# Substitutions in a minibinder against Ribonuclease P protein component 2

Target, Ribonuclease P protein component 2: MVKTENQRYIIFDIITEDLNRLNKSKILNSIWNSIWRYFGMNEACKIGLWIIDLDLNKNFGLLRCTDKTKEIVITSLTMIKEIENKKIILSPVKTSGTLKSIRKYIKERFNRNPILRRER

Starting minibinder: QQRMRLSREERRSGRRLFRKVLRGEPVSFSEAFEAYDYLRFRYGRPFLRYLDKRERGEHDPELDAIYNALERQVRRAAQ

In silico complex, binder last:
Amino acid sequence: MVKTENQRYIIFDIITEDLNRLNKSKILNSIWNSIWRYFGMNEACKIGLWIIDLDLNKNFGLLRCTDKTKEIVITSLTMIKEIENKKIILSPVKTSGTLKSIRKYIKERFNRNPILRRER
Amino acid sequence: QQRMRLSREERRSGRRLFRKVLRGEPVSFSEAFEAYDYLRFRYGRPFLRYLDKRERGEHDPELDAIYNALERQVRRAAQ
Repeated sequence: MVKTENQRYIIFDIITEDLNRLNKSKILNSIWNSIWRYFGMNEACKIGLWIIDLDLNKNFGLLRCTDKTKEIVITSLTMIKEIENKKIILSPVKTSGTLKSIRKYIKERFNRNPILRRER
Repeated sequence: QQRMRLSREERRSGRRLFRKVLRGEPVSFSEAFEAYDYLRFRYGRPFLRYLDKRERGEHDPELDAIYNALERQVRRAAQ
């Protein structure tokens, strides 16, 4: 069985001076631009990346990708240095193959209720 | 073993964006890759195999046309 089909969740911290100018679209575009720039079109086409949760009040995001593409995504997150000329760090802090582990981590680290609806 | 699948909403959005790409209509950087995720759903493993073969210099005229349309949108959005 090809491992590229197994899902992987990544929680990343968002560290920036100016959260007011951020939204899901800007973050997602920046992540895809980083993947494309550093790994090229063919590798980017193999990524199945979705933002599952974004909490700008608690400064974290949750994305879903595949186990085979996890390292490319992690590297690409760390290569982002700015969005709209403002410094930013997207710092991966937890990876997991299950939502159970992710929900526990979000509750414990961010003091936030876990995602209530099922993953799309 | 939990496999990645597109939700109904993700498939609907991806199909709409894929059609925009084929018509040459402008899409954002992330929208181009969302259209690609729909393409993976529609063609499945044959498209992933095509990507590997393309990296080795092999041709498939039908899939090349689709890939080139996506690449054109990505390069335009990167400007």

All structures and binding outcomes here are computed predictions, not lab measurements.

## Y67I

Against the starting design, our first baseline, Y67I is predicted to make a poorer binder. Y67, on the binder's fourth helix, packs against target M41, and with isoleucine there the complex has no reliable pose. Isoleucine is hydrophobic too, but it is shorter and branched, so it may not replace the ring's reach and flat face.

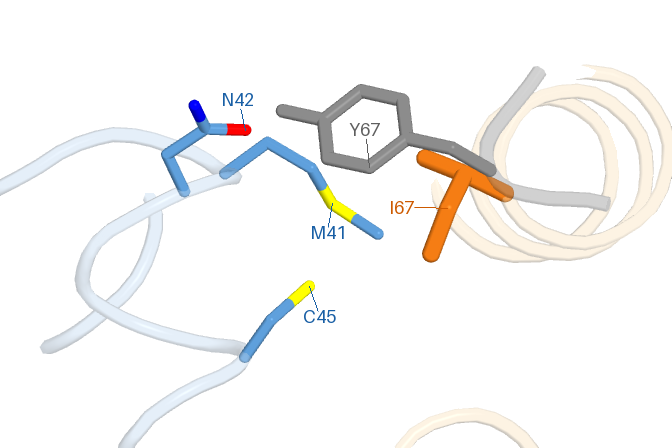
Y67I beside target M41, N42 and C45, with the old side chain gray, the new one orange and target residues blue. The close-ups each come from a single predicted structure, whose polar contacts are dashed; the text counts only contacts that most of the models share.

## R45I

R45I likely has no effect on binding, going by the model. This residue on the binder's third helix leans against target V2, and isoleucine does the same. The contact appears to need only some hydrocarbon surface, which either side chain supplies. The baseline stays.

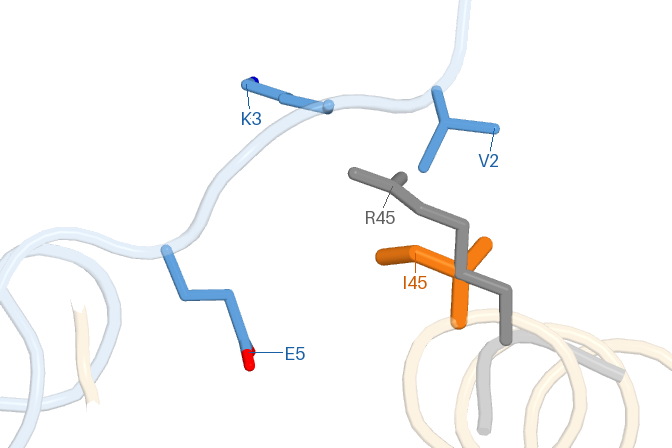
R45I with target V2, K3 and E5.

## Q1E/R40Q/Y67F

The Q1E/R40Q/Y67F mutant is a drop, with weaker predicted binding. In the baseline, the binder's Q1 touches target N6, R40 on its second helix hydrogen-bonds to the backbone of target K46, and Y67 rests on target M41. The mutant cannot be placed with confidence. It adds a negative charge, removes a positive one and loses a hydroxyl, and any of these could be responsible.

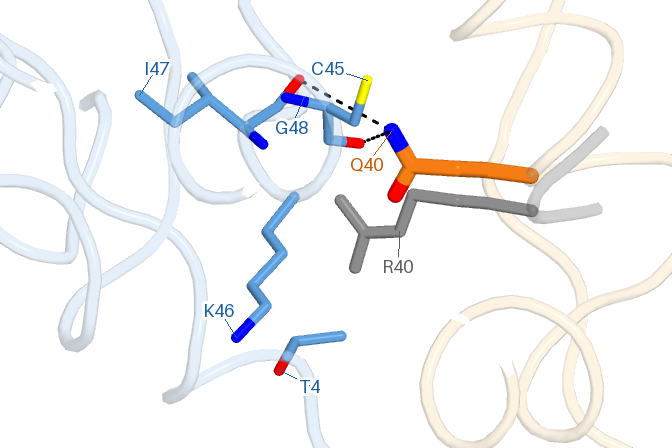
R40Q near target T4, C45, K46, I47 and G48.

## V74G

V74G is predicted to leave the binder far poorer than the baseline. V74, on the fourth helix, sits against target W36 and M41, and no dependable pose remains without it. Glycine takes away the side chain covering those hydrophobic residues and also tends to destabilize helices, so both effects may contribute.

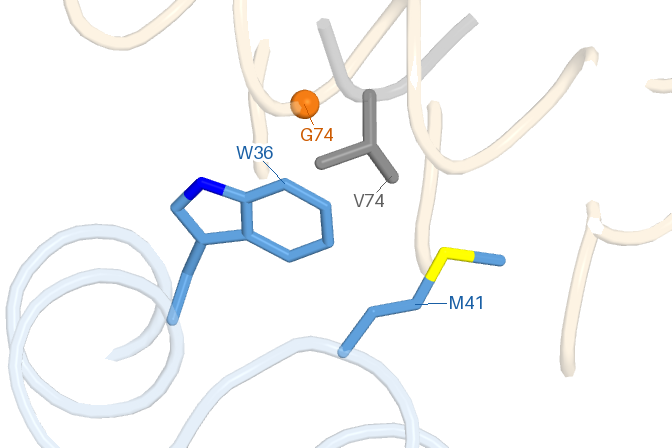
V74G with target W36 and M41.

## A78I

The model suggests A78I makes no real difference to binding, so it is not kept. Alanine and isoleucine both contact target W36 from the end of the binder's fourth helix. Elsewhere, binder F41 reaches target W50 while binder M4 leaves target G48. There seems to be room for a larger aliphatic group, but no reward for it.

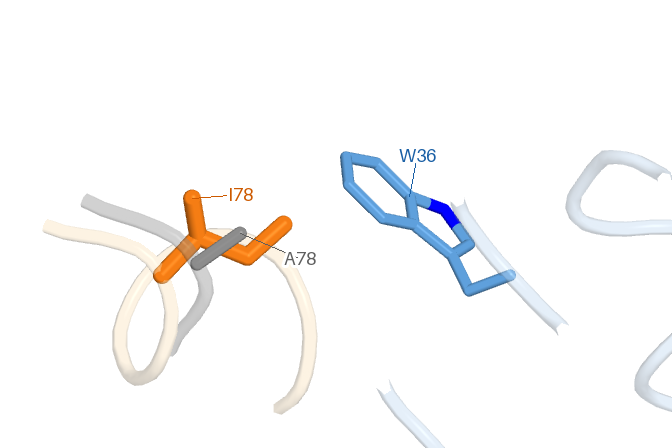
A78I against target W36.

## D37A

D37A is a keeper, predicted to bind better, and becomes the baseline. The aspartate on the binder's second helix only grazes the target stretch from I47 to W50, whereas alanine packs onto W50. Burying a carboxylate without a partner is costly, so a methyl group plausibly suits this nonpolar spot better. The shifts at binder F41 and M4 recur, but they came with A78I too and brought no gain there.

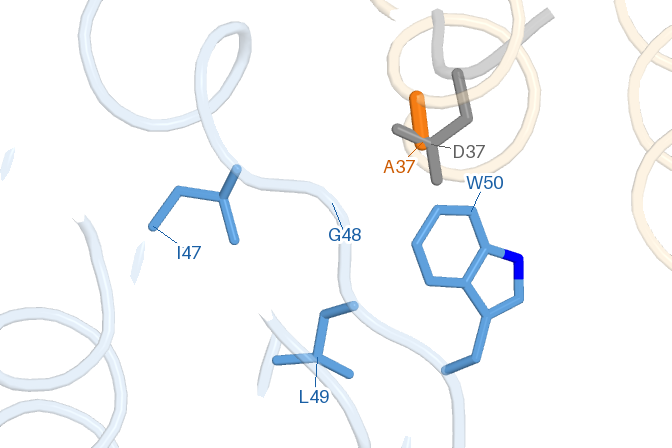
D37A facing target I47, G48, L49 and W50.

## Q2S/M4L/F29M

Q2S/M4L/F29M is predicted to improve on the baseline and is carried forward. The binder's N-terminal loop rearranges. Q2 was hydrogen-bonded to target Q7, while S2 lies against target K3 and T4 and bonds to the E5 backbone. M4 touched target Q7, W50, R64, C65 and T66, while L4 settles on G48. The backbone pairing with target E5 passes from binder residue 4 to R3.

On the second helix, M29 covers target W32, N33 and W36 just as F29 did. The new loop alignment may be the benefit, but no single substitution can take the credit.

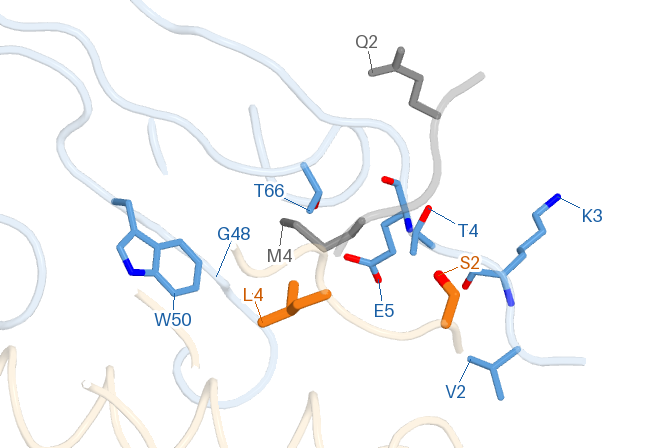
M4L and Q2S, with the old binder overlaid on the new pose, near target V2, K3, T4, E5, G48, W50 and T66.

## Y36M

By the model's account, Y36M likely enhances binding, making this the new baseline. The tyrosine on the binder's second helix touched target M41 and C45, and methionine keeps only C45. On the third helix, binder F47 now reaches target C45, and E55 hydrogen-bonds to target N42 as L51's backbone lets go of it. The neighbors may settle more comfortably around methionine, though the contacts give no clear cause.

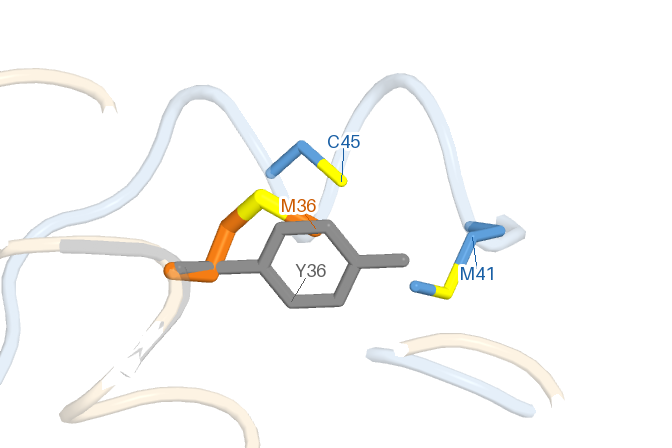
Y36M with target M41 and C45.

## R40I/E55H/A78Y

R40I/E55H/A78Y is a drop, with much weaker predicted binding. Binder R40 had a salt bridge to target E5 and a hydrogen bond to the target K46 backbone, and isoleucine retains only the packing on K46. H55 loses the glutamate's bond to target N42, and Y78 spreads from target W36 onto N33 and R37.

Binder R3 also loses its backbone pairing with target K3 and E5. R40 may help hold that target segment in place, but the three substitutions cannot be separated here.

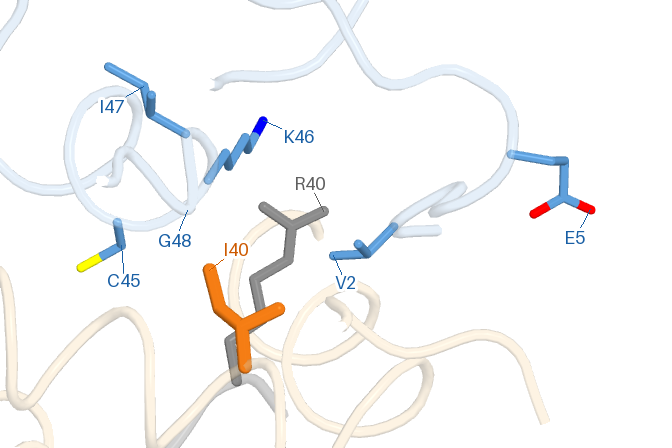
R40I among target V2, E5, C45, K46, I47 and G48.

## L6Y

L6Y is predicted to leave binding about where the baseline has it, and is not adopted. Leucine in the binder's N-terminal loop packs on target W50, whereas tyrosine only brushes G48 and R64. The loop shifts: binder R3 and L4 lose contacts, while Q1 engages target N6 and S2 pairs with the target Q7 backbone. The two arrangements seem roughly to balance.

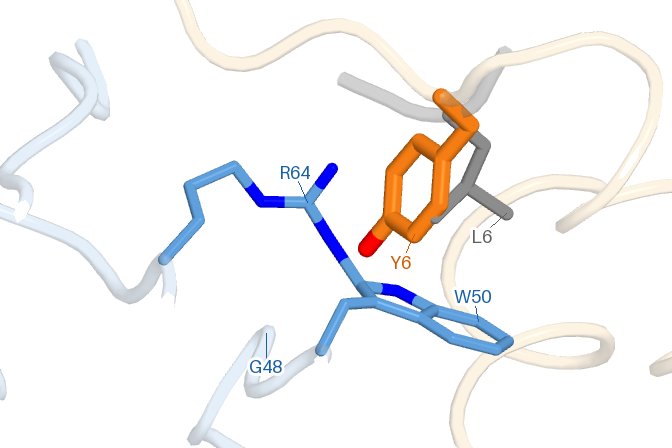
L6Y near target G48, W50 and R64.

## Q1Y/R5K/Y67T

According to the model, Q1Y/R5K/Y67T likely diminishes binding, so the baseline stands. Binder Y1 finds no stable partner where Q1 touched target K68. K5 still lies on target T4 and Q7, but trades the arginine's hydrogen bonds to T4 and E5 for a backbone bond to Q7.

Binder Y67 had been packing on target M41 and C45 and hydrogen-bonding to N42, while threonine hardly reaches M41. Given Y67I, that is a reasonable suspect, though it is not isolated.

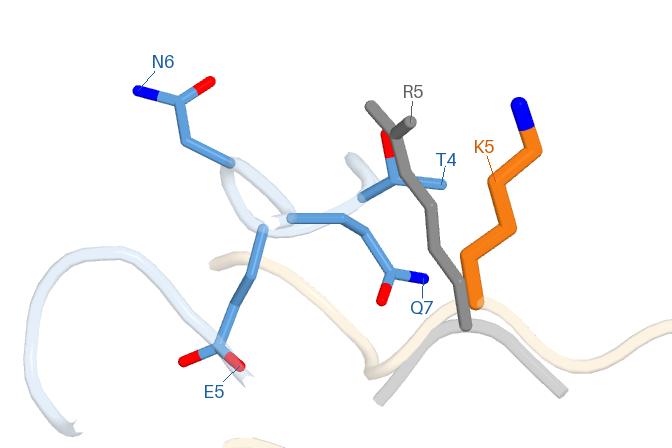
R5K alongside target T4, E5, N6 and Q7.

## R3S/F33W/E71D

R3S/F33W/E71D is another drop, expected to bind worse. Binder S3 loses the arginine's backbone pairing with target K3 and E5. F33, on the second helix, nestled among target W32, W36, M41 and A44, but tryptophan keeps only W32, perhaps because it is too large for the same seat. On the fourth helix, the shorter D71 scarcely meets target M41, where E71 packed. All three sites lose contact, so the blame stays unassigned.

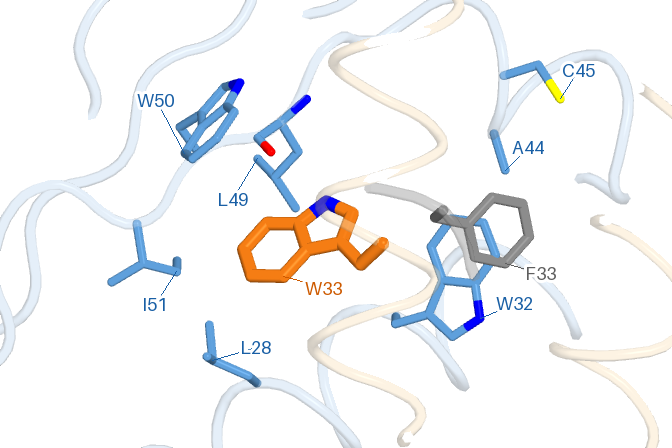
F33W with target L28, W32, A44, C45, L49, W50 and I51.

## F41W

F41W is predicted to give a better binder than the baseline and takes its place. Neither ring at this second-helix position touches the target consistently. Binder L51 regains its backbone bond to target N42, and binder E10 moves away from the like-charged target E119. Meanwhile, binder F47 and E55 lose their contacts with target C45 and N42. Tryptophan may act through the binder's own packing, but the contacts do not settle it.

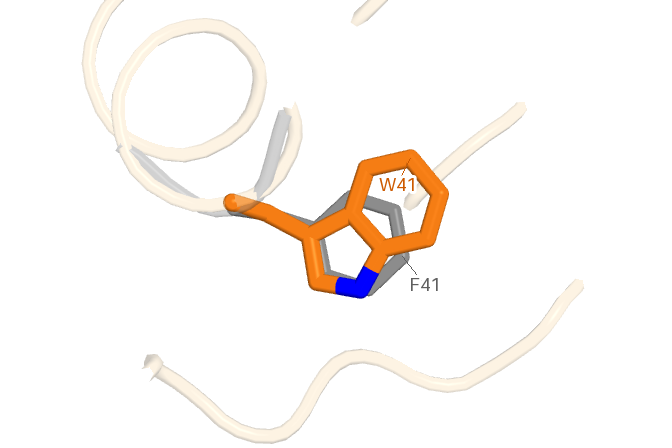
F41W, with no target residue near enough to draw.

## Y67D

The model indicates that Y67D likely weakens binding, and it is discarded. Binder Y67 packs on target M41 and N42 and hydrogen-bonds to N42, whereas aspartate just skims C45. Binder E55 picks up a bond to target N42, evidently without making up the loss. As with isoleucine, a short side chain seems unable to do the tyrosine's job, and this one also brings charge near a nonpolar patch.

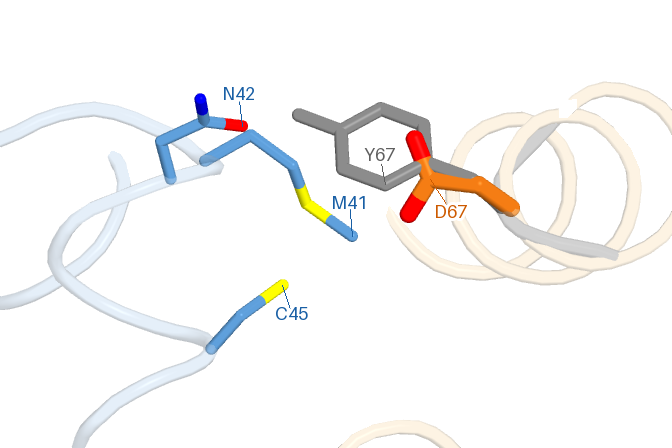
Y67D beside target M41, N42 and C45.

## M36W

M36W is no gain and no loss in predicted binding, so methionine stays. Tryptophan at binder position 36 keeps the packing on target C45 and adds a hydrogen bond to its backbone, to no net benefit. Since this large ring is tolerated, the earlier gain from replacing tyrosine is unlikely to be a simple matter of size.

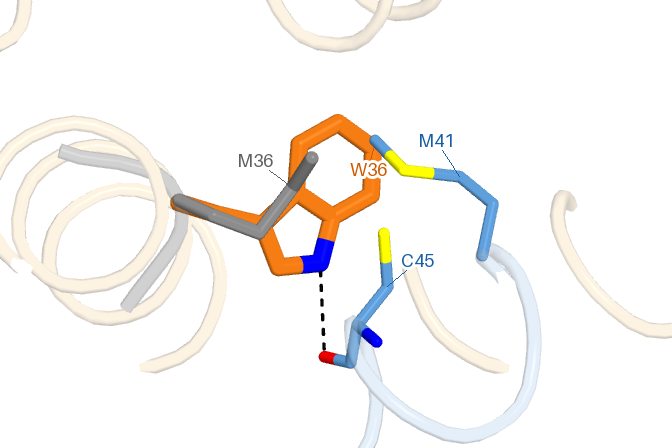
M36W with target M41 and C45.

## A78F

A78F is predicted to leave the binder far poorer than the baseline. Binder A78 touches target W36 and bonds through its backbone to target R37. Phenylalanine contacts W36 and N33 but loses that bond. Binder S30 also comes off target L28 and N29, despite new contacts at binder R5, E34 and M36.

The ring may wedge the binder out of position in a way the smaller isoleucine did not. That would also fit the poor result for the mutant containing A78Y.

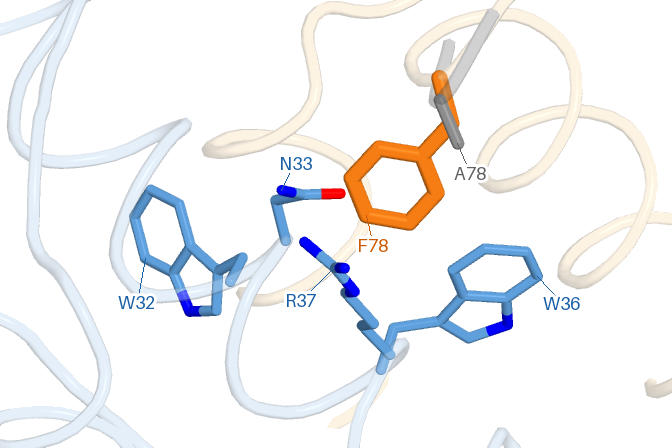
A78F near target W32, N33, W36 and R37.

## E71M

E71M likely diminishes binding sharply, the model says, and is not kept. Methionine packs on target M41 just as glutamate did. However, binder Y67, one helical turn away, loses both its contact with target M41 and its hydrogen bond to N42. Glutamate may help position that tyrosine, so a more hydrophobic residue is not automatically better beside a hydrophobic partner.

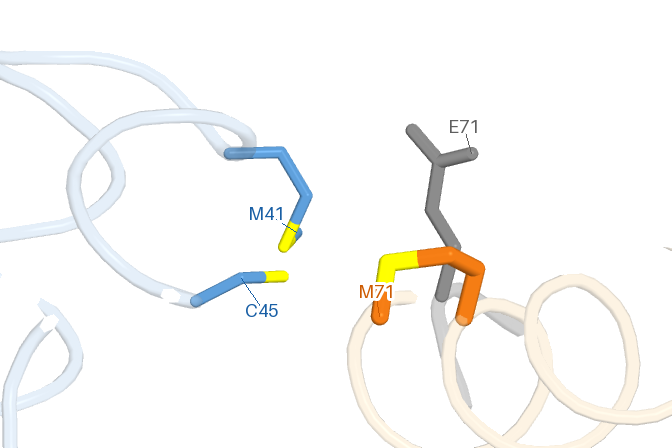
E71M with target M41 and C45.

## S2E

S2E is a wash, with predicted binding near the baseline, and is not adopted. Serine near the binder's N-terminus now only grazes target K3 and E5. Glutamate lies against E5 with no apparent penalty for the like charge, perhaps because this loop position is exposed and mobile.

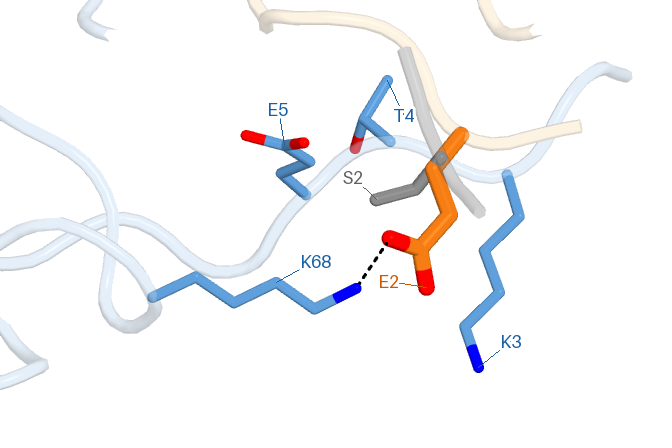
S2E near target K3, T4, E5 and K68.

## S2R

S2R is predicted to leave binding essentially unchanged from the baseline, so serine stays. Arginine rests on target T4 and E5, more contact than serine makes, but forms no salt bridge. With both charges tolerated, binder position 2 seems to contribute little through its side chain.

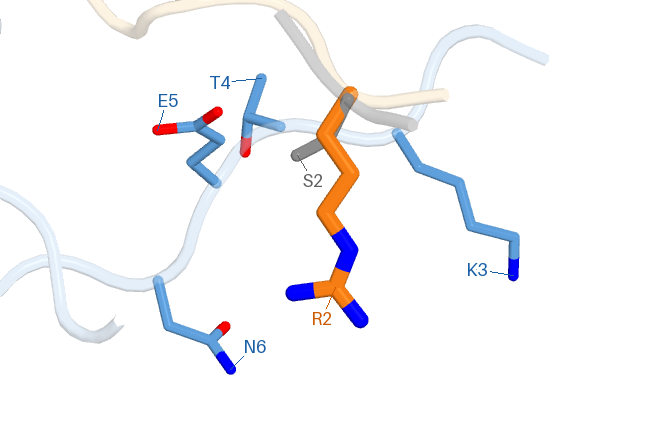
S2R near target K3, T4, E5 and N6.

## The resulting design and what the target wants

The best design carries Q2S/M4L/F29M/Y36M/D37A/F41W. It has a confidently modelled interface and is predicted to bind far better than the starting sequence.

Its sequence: QSRLRLSREERRSGRRLFRKVLRGEPVSMSEAFEAMAYLRWRYGRPFLRYLDKRERGEHDPELDAIYNALERQVRRAAQ

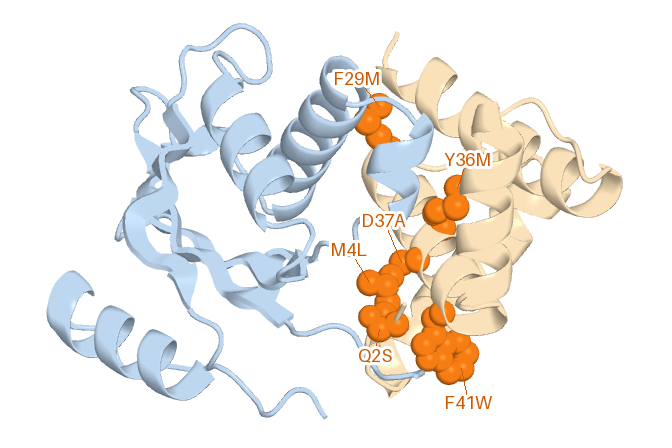
The final complex, with the target pale blue, the binder pale orange and side chains that differ from the start as orange spheres.

The predictions favor close-fitting cover for the target's helical patch of W32, W36, M41 and C45. On the binder, that means valine at 74, methionine or tryptophan at 36, and alanine or isoleucine at 78. Tyrosine at 67 packs on target M41 and bonds to N42, with glutamate at 71 apparently supporting it. Phenylalanine at 33 also looks worth keeping, though it was only changed alongside other residues.

Target W50 favors a small nonpolar residue at binder position 37, and tryptophan at binder position 41 seems to help indirectly. Around this core, binder R3 pairs with the target's N-terminal backbone, S30 hydrogen-bonds to target N29, and binder R40, E10 and D52 form salt bridges with target E5, R64 and K46 respectively. None of these was tested alone. Binder positions 2, 6 and 45 tolerate the substitutions tried.

The predictions argue against aspartate at binder position 37, short side chains at 67, methionine at 71, glycine at 74 and an aromatic ring at 78.